User: The target is a BLUF domain-containing protein from Brevundimonas.

Target sequence: MPTRLDRLVYRSVAVMPTEALAPLAELLGEAQRNNARDGLTGALAAHDGRFLQVVEGDSGYLDQLQRRLGRDRRHREIEVLDRRPIERRAFDAWTMASARITPSLAPELDALMTEATPSGDRIVGLMLEAVAPT

Starting minibinder: SLNYTEEDDRQLAVLLDRALGQGERGEEIDLTDISRWGRARSARVLDKSIEIFKVFRLLKAKSRAEFRTYSILTRLFEKLRRENGGR

In silico complex, binder last:
Amino acid sequence: MPTRLDRLVYRSVAVMPTEALAPLAELLGEAQRNNARDGLTGALAAHDGRFLQVVEGDSGYLDQLQRRLGRDRRHREIEVLDRRPIERRAFDAWTMASARITPSLAPELDALMTEATPSGDRIVGLMLEAVAPT
Amino acid sequence: SLNYTEEDDRQLAVLLDRALGQGERGEEIDLTDISRWGRARSARVLDKSIEIFKVFRLLKAKSRAEFRTYSILTRLFEKLRRENGGR
Repeated sequence: MPTRLDRLVYRSVAVMPTEALAPLAELLGEAQRNNARDGLTGALAAHDGRFLQVVEGDSGYLDQLQRRLGRDRRHREIEVLDRRPIERRAFDAWTMASARITPSLAPELDALMTEATPSGDRIVGLMLEAVAPT
Repeated sequence: SLNYTEEDDRQLAVLLDRALGQGERGEEIDLTDISRWGRARSARVLDKSIEIFKVFRLLKAKSRAEFRTYSILTRLFEKLRRENGGR
């Protein structure tokens, strides 16, 4: 069976305070290293104690990622918002790009972080805009 | 303790927030207090601080000013780490 390329979109709440440095750096650094090891690409937005992530890669490695998220006590309220096969990566230049939260993007990001059923397509579009070179 | 503590984290967070704010306002970053703090830290605390700055520069910085501030602090703390001698 050929390897399937999937995209996973999820959000979560960080367990640590928003001002915590080391716990946040450890979380982000480990995620960056795991994505690099597994050939995963994507983007992260961290805002007001919430995370929003888009991750692309081999469906098998994404399955492993979802299992790890379920066991990771540094995240809570993990919610998979979308998981679908894709033909081509949208974030192929980045192992994990940081979304730039400008004042103009912050209200939409806040909405997507807190809405009950946010659109995966809207999230991907916002994140692509937020990581694009300016 | 020689390890990075919650108190170290709190103190560094105050110093970092101040530096980031100065950078965003286009001011020259005053390194006096954060340098003094770093000189008083163990090698392990300096290593963790450098890791934090590098991770945040890569994955959290939201502007050119923040990226530059993290770079300045990384260079400063790498210098302090070399001077520390592994204490």

All structures and binding effects here are computed, not measured.

The first step is D9I, in helix 1 of the binder. What does it do?

Expert: Binder D9 hydrogen-bonds to the backbone of target L21 and A22 and rests against L21. With isoleucine, the modelled interaction gets much weaker, and no reliable bound arrangement emerges. A hydrocarbon side chain cannot make those hydrogen bonds, which probably help position the helix. The starting design remains the reference.

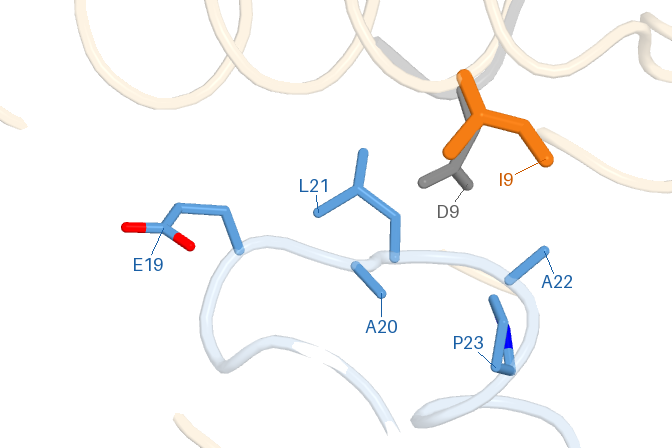
D9I overlaid on the earlier pose near target E19 to P23, with the old side chain gray, the new one orange and target residues blue. Throughout, dashed lines are the polar contacts of just the one model drawn; some don't hold up in repeat predictions, and the text doesn't count them.

User: What about L12F+I52M?

Expert: Binder L12, in helix 1, touches target L21, while I52, in helix 3, meets target L21, A22 and A25. The pair is computed to be strongly unfavorable, leaving the binder's placement uncertain. A bulky ring and a longer chain may fit poorly around target L21, though either mutation could be responsible.

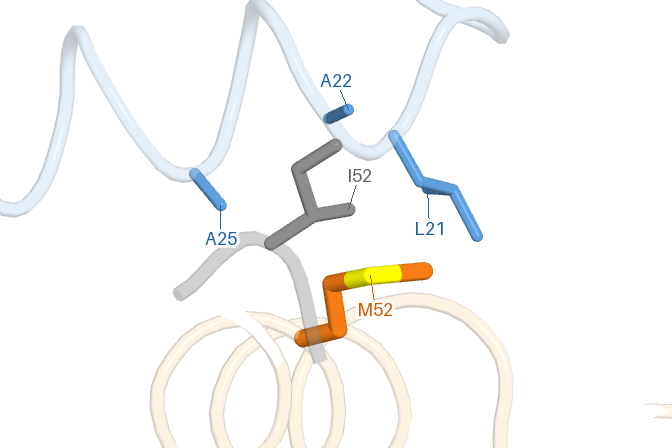
I52M with target L21, A22 and A25.

User: How does D9G fare?

Expert: This removes the aspartate that bonds to the backbone of target L21 and A22. The modelled interaction gets weaker. Glycine only grazes target E19 and L21. It may cost less than isoleucine because it loses the hydrogen bonds without also pushing bulk against the target backbone.

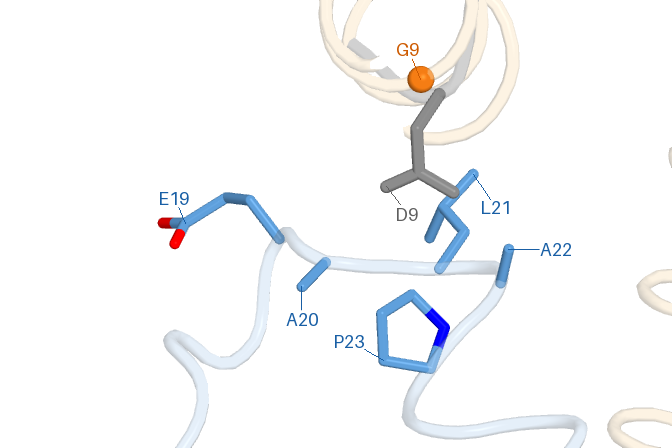
D9G beside target E19 to P23.

User: And L46Q+K48V+V55I+K62R?

Expert: In binder helix 3, L46 has no lasting contact, K48 touches target A22 and forms a salt bridge with E26, and V55 lies against target A25, L28 and G29. Binder K62, in the following loop, touches target I101. Together the mutations make the modelled interaction far weaker. No dependable pose is found; losing the salt bridge is one possible cause, but the four effects cannot be separated.

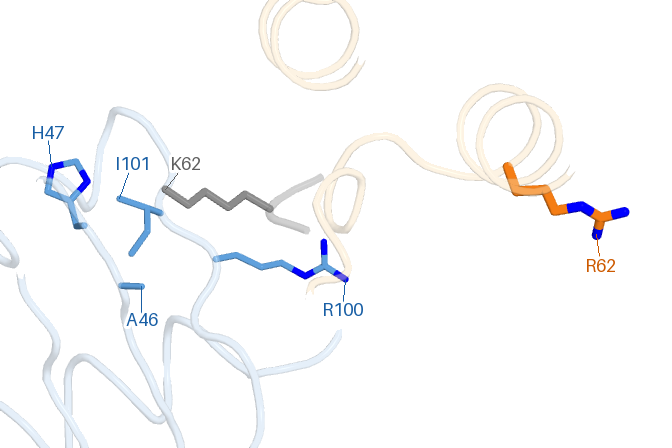
K62R placed on the earlier pose, with target A46, H47, R100 and I101.

User: What happens with D9W+K60Y?

Expert: Binder D9 holds the backbone of target L21 and A22, and K60, at the end of helix 3, leans on target L24. This step is computed to be very unfavorable, with no well-defined complex. Tryptophan cannot accept hydrogen bonds as aspartate does, which may be explanation enough; the tyrosine's part is unknown.

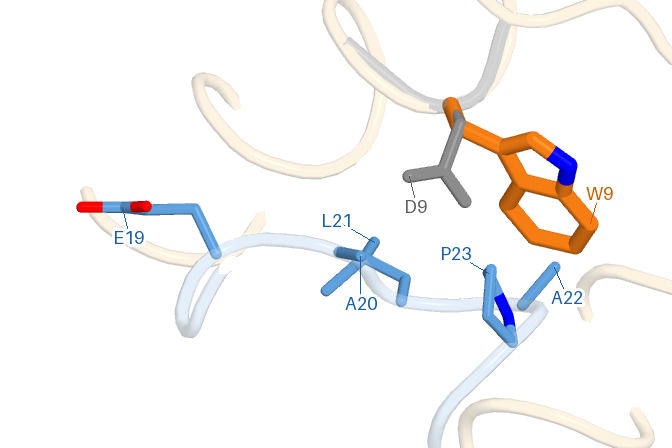
D9W superimposed on the earlier pose beside target E19 to P23.

User: What does L12I+A61M do?

Expert: Binder L12 contacts target L21, and the loop residue A61 just brushes target S98 and R100. The modelled interaction is essentially unchanged, so neither mutation is kept. I12 hardly reaches target L21, and M61 skims target A93. Elsewhere, binder K60 shifts from target L24 to S98, and binder K48 and L59 adjust their contacts with target E26 and S98. Small gains and losses may cancel.

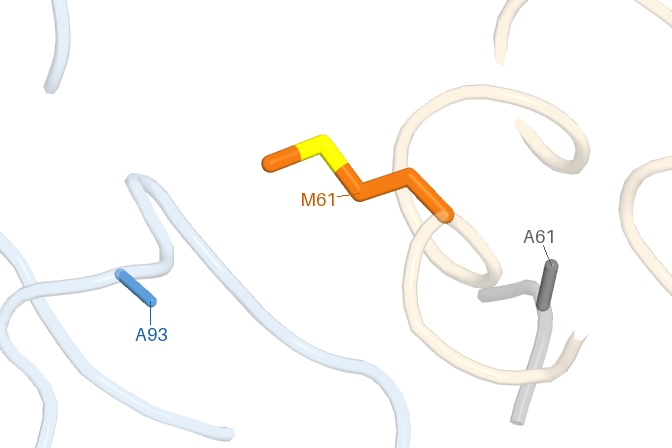
A61M near target A93, with the old binder overlaid on the new pose.

User: How about I52L+F56M?

Expert: Both sit in helix 3, I52 against target L21, A22 and A25, and F56 against target L21, L24 and A25. The combination is computed to be unfavorable. L52 loses target A25, while M56 keeps only that contact. Binder V55 also loses packing, and K48 its salt bridge. New contacts, including a salt bridge from binder E24 to target R100, apparently cannot offset the looser hydrophobic fit.

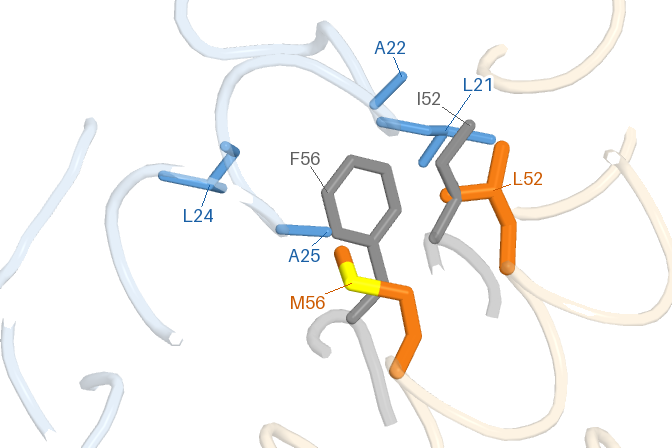
I52L+F56M with target L21, A22, L24 and A25.

User: What comes of K60L+K62R?

Expert: These lysines touch target L24 and I101, respectively. The modelled interaction stays about level, and the reference stands. L60 reaches both target L24 and L28, but R62 only grazes target A46 and I101, and binder L59 loses target M96. Leucine plausibly substitutes for lysine's hydrocarbon stem, suggesting that position 60 can do without a positive charge.

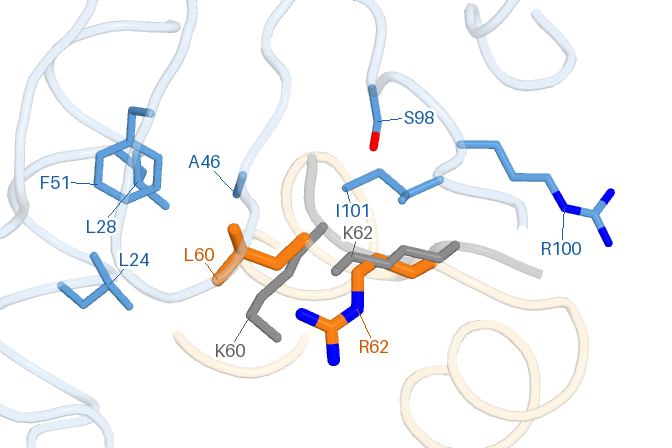
K60L+K62R among target L24, L28, A46 and I101.

User: And E51R+F56M?

Expert: Binder E51, in helix 3, has no regular partner on the target, while F56 covers target L21, L24 and A25. Here the modelled interaction gets weaker. R51 still has no partner and M56 touches the same residues, so the contacts don't explain it. Both steps containing F56M lose ground, hinting that the aromatic ring fills this patch better, though neither isolates it.

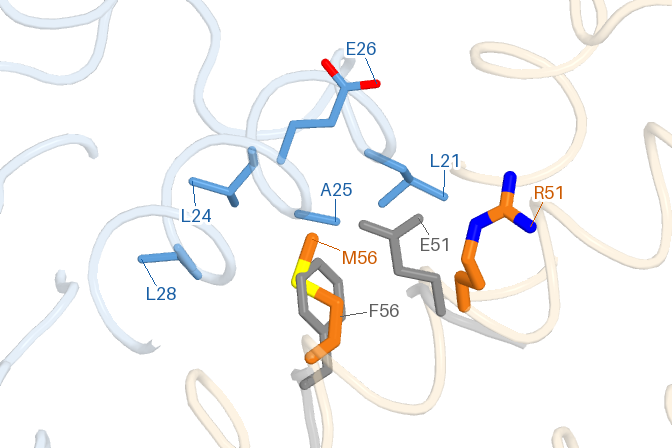
E51R+F56M with target L21, L24, A25, E26 and L28.

User: What is the effect of L12K+K62R?

Expert: Binder L12 rests on target L21, and binder K62 on target I101. The effect is computed to be highly unfavorable, and the binder finds no convincing position. Since K62R is tolerated alongside K60L, suspicion falls on L12K, which puts a charge against a hydrophobic side chain.

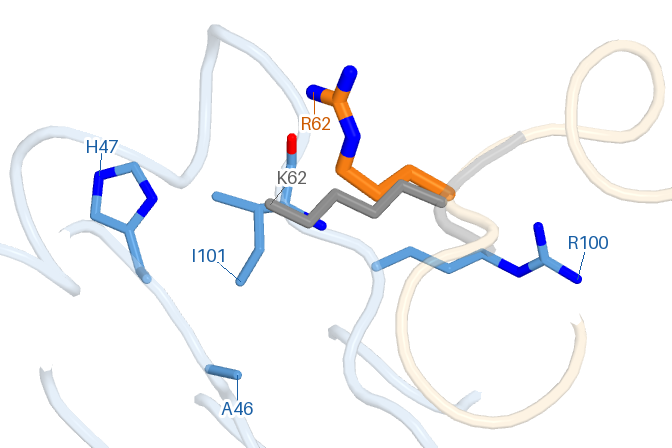
K62R mapped onto the earlier pose near target A46, H47, R100 and I101.

User: How does L12K+L16E+E51Q+K60E turn out?

Expert: Binder L12 and L16, a turn apart in helix 1, both touch target L21. Binder E51 has no persistent contact, and K60 meets target L24. The modelled interaction becomes much weaker, without a trustworthy pose. Charging the leucine positions probably spoils the cover over target L21, and the charge reversal at 60 may add to the cost.

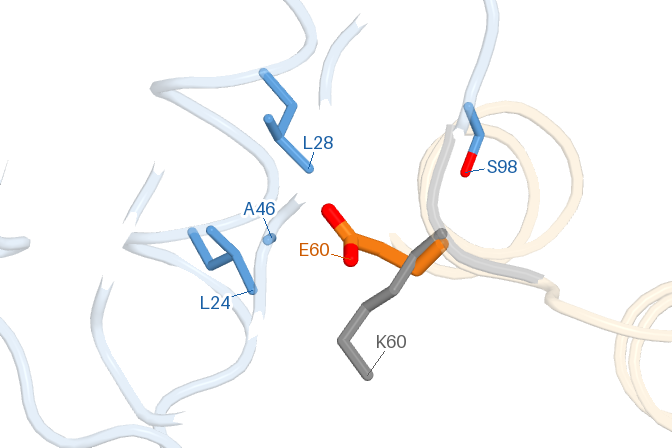
K60E set on the earlier pose, with target L24, L28, A46 and S98.

User: What about D9F+K48H?

Expert: Binder D9 bonds to the backbone of target L21 and A22; binder K48 touches target A22 and pairs with E26. Replacing both is computed to be strongly unfavorable. The complex is too uncertain to read, but phenylalanine cannot supply the hydrogen bonds, and a mostly neutral histidine is likely a poor salt-bridge partner.

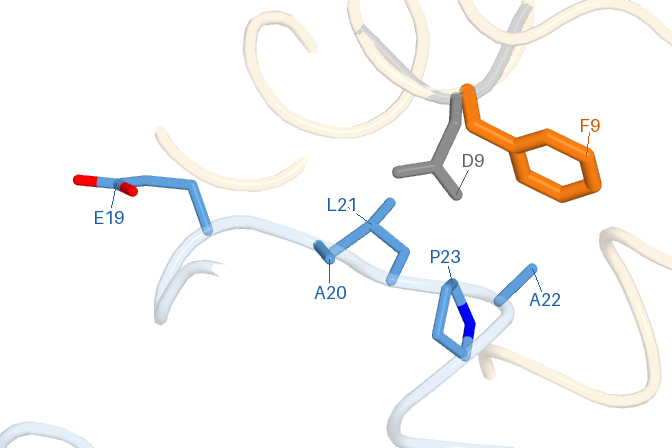
D9F overlaid on the earlier pose beside target E19 to P23.

User: And D9W alone?

Expert: Only the aspartate that engages target L21 and A22 changes. The modelled interaction gets far weaker, with no settled pose, so the earlier loss with D9W+K60Y does not require the tyrosine. The pattern suggests that this spot needs a compact hydrogen-bond acceptor.

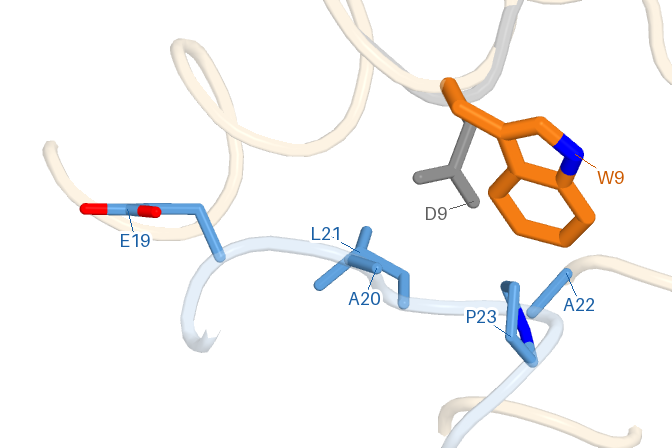
D9W on the earlier pose, with target E19 to P23.

User: What does L12R+A13I+L58I+K62Q give?

Expert: Binder L12 and A13 both contact target L21. Binder L58, in helix 3, touches target Q32, and K62 meets target I101. The set is computed to be very unfavorable, and no reliable placement remains. Added charge and branched bulk around target L21 are plausible causes, although no single mutation can be blamed.

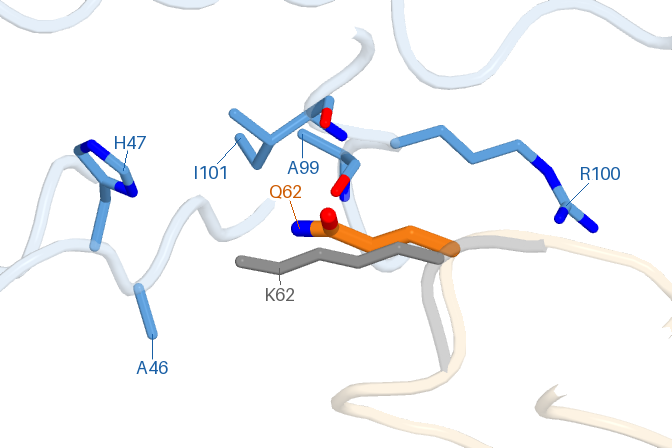
K62Q superimposed on the earlier pose near target A46, H47, A99, R100 and I101.

User: How does D17K fare?

Expert: Binder D17, in helix 1, makes no sustained contact with the target. The modelled interaction gets stronger, and this variant becomes the reference. K17 only brushes target E19. Replacing a negative charge with a positive one near that glutamate may improve the electrostatics even without a stable salt bridge.

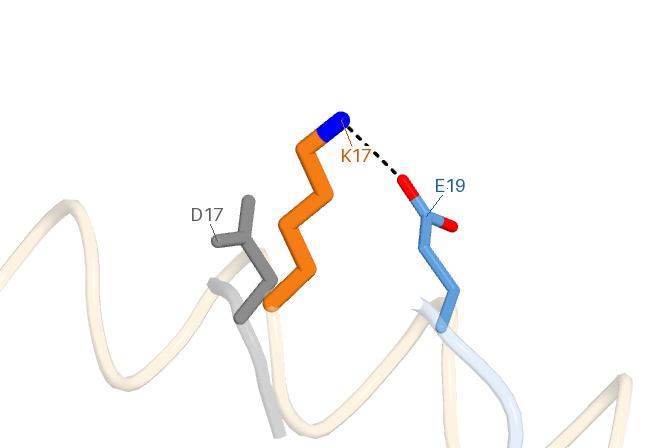
D17K with target E19.

User: What happens with K60D on that background?

Expert: Binder K60 lies against target L24. Aspartate is computed to be highly unfavorable and leaves no clear bound arrangement, so lysine stays. A short, charged side chain probably cannot offer the nonpolar surface that lysine and leucine both provide here.

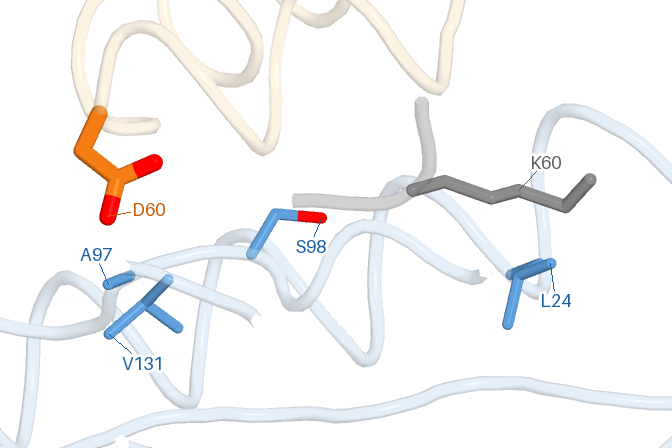
K60D placed on the earlier pose among target L24, A97, S98 and V131.

User: What about A13S+V55I?

Expert: Binder A13 touches target L21, and binder V55 meets target A25, L28 and G29. The pair is computed to be favorable and joins D17K in the reference. S13 keeps the contact with target L21, while I55 retains only target A25. Nearby, binder D9 gains target A20, F56 gains target L28, and L59 trades target M96 for Q32; binder K62 leaves target I101. The helices may settle into a better fit, but neither mutation can take the credit alone.

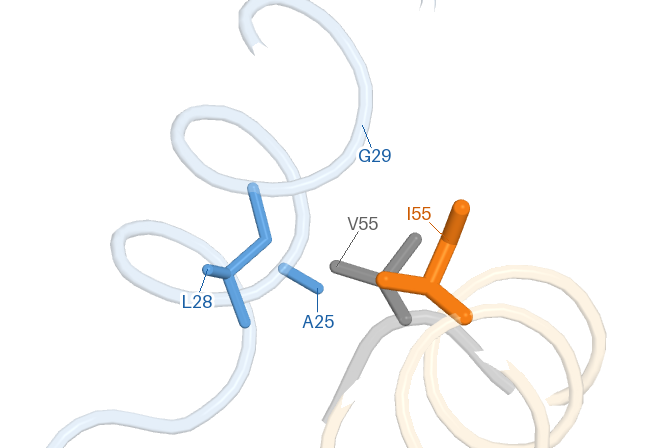
V55I with target A25, L28 and G29.

User: And S49A+L58A+K62R+G85P?

Expert: In the current reference, binder S49 and L58 in helix 3 and G85 in a loop have no steady partners on the target. Binder K62 now hydrogen-bonds to the backbone of target S98, lies against target R100 and V131, and pairs backbone to backbone with target T134. The modelled interaction gets stronger, and all four mutations are kept. R62 preserves those contacts and adds a hydrogen bond to the backbone of target V131. Arginine's extra donor groups may help, though the other mutations could contribute by stabilizing the binder's shape.

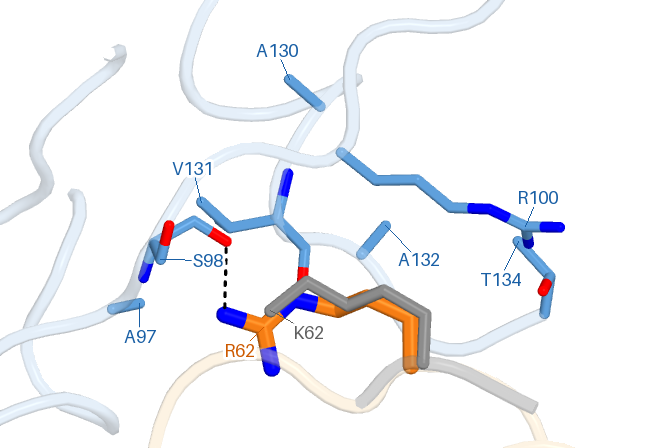
K62R with target S98, R100, V131 and T134.

User: Which design comes out best overall?

Expert: The one carrying A13S+D17K+S49A+V55I+L58A+K62R+G85P. Its modelled interaction is far stronger than the starting design's, and its interface is predicted with confidence.

Its sequence: SLNYTEEDDRQLSVLLKRALGQGERGEEIDLTDISRWGRARSARVLDKAIEIFKIFRALKARSRAEFRTYSILTRLFEKLRRENPGR

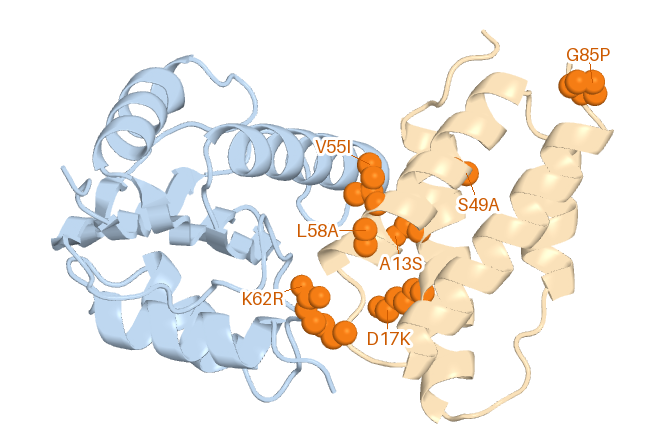
The whole final complex, with the target pale blue, the binder pale orange and side chains that differ from the start as orange spheres.

User: What does this target want from a binder?

Expert: The predictions favor a close, largely hydrophobic wrap around target L21, built from binder L12, L16, I52 and F56, with a small residue at 13. Binder I52, I55, F56 and L59 extend that surface over target A22, L24, A25 and L28. Binder position 60 appears to need a substantial hydrocarbon portion, as in lysine or leucine, to meet target L24.

They also favor polar anchors on the target backbone. Binder D9 is the clearest, since every replacement tried weakens the modelled interaction. At the other end, binder R62 bonds to target S98 and V131, although arginine there accompanies a gain in only one combination. Complementary charges line the edge: binder K17 sits near target E19, and binder E24 and E66 form salt bridges with target R100.

Single mutations argue against replacing binder D9 or putting aspartate at 60. With less certainty, because they come from combined mutations, the predictions also favor keeping charge away from binder positions 12 and 16, retaining K48, and preserving the shapes of I52 and F56.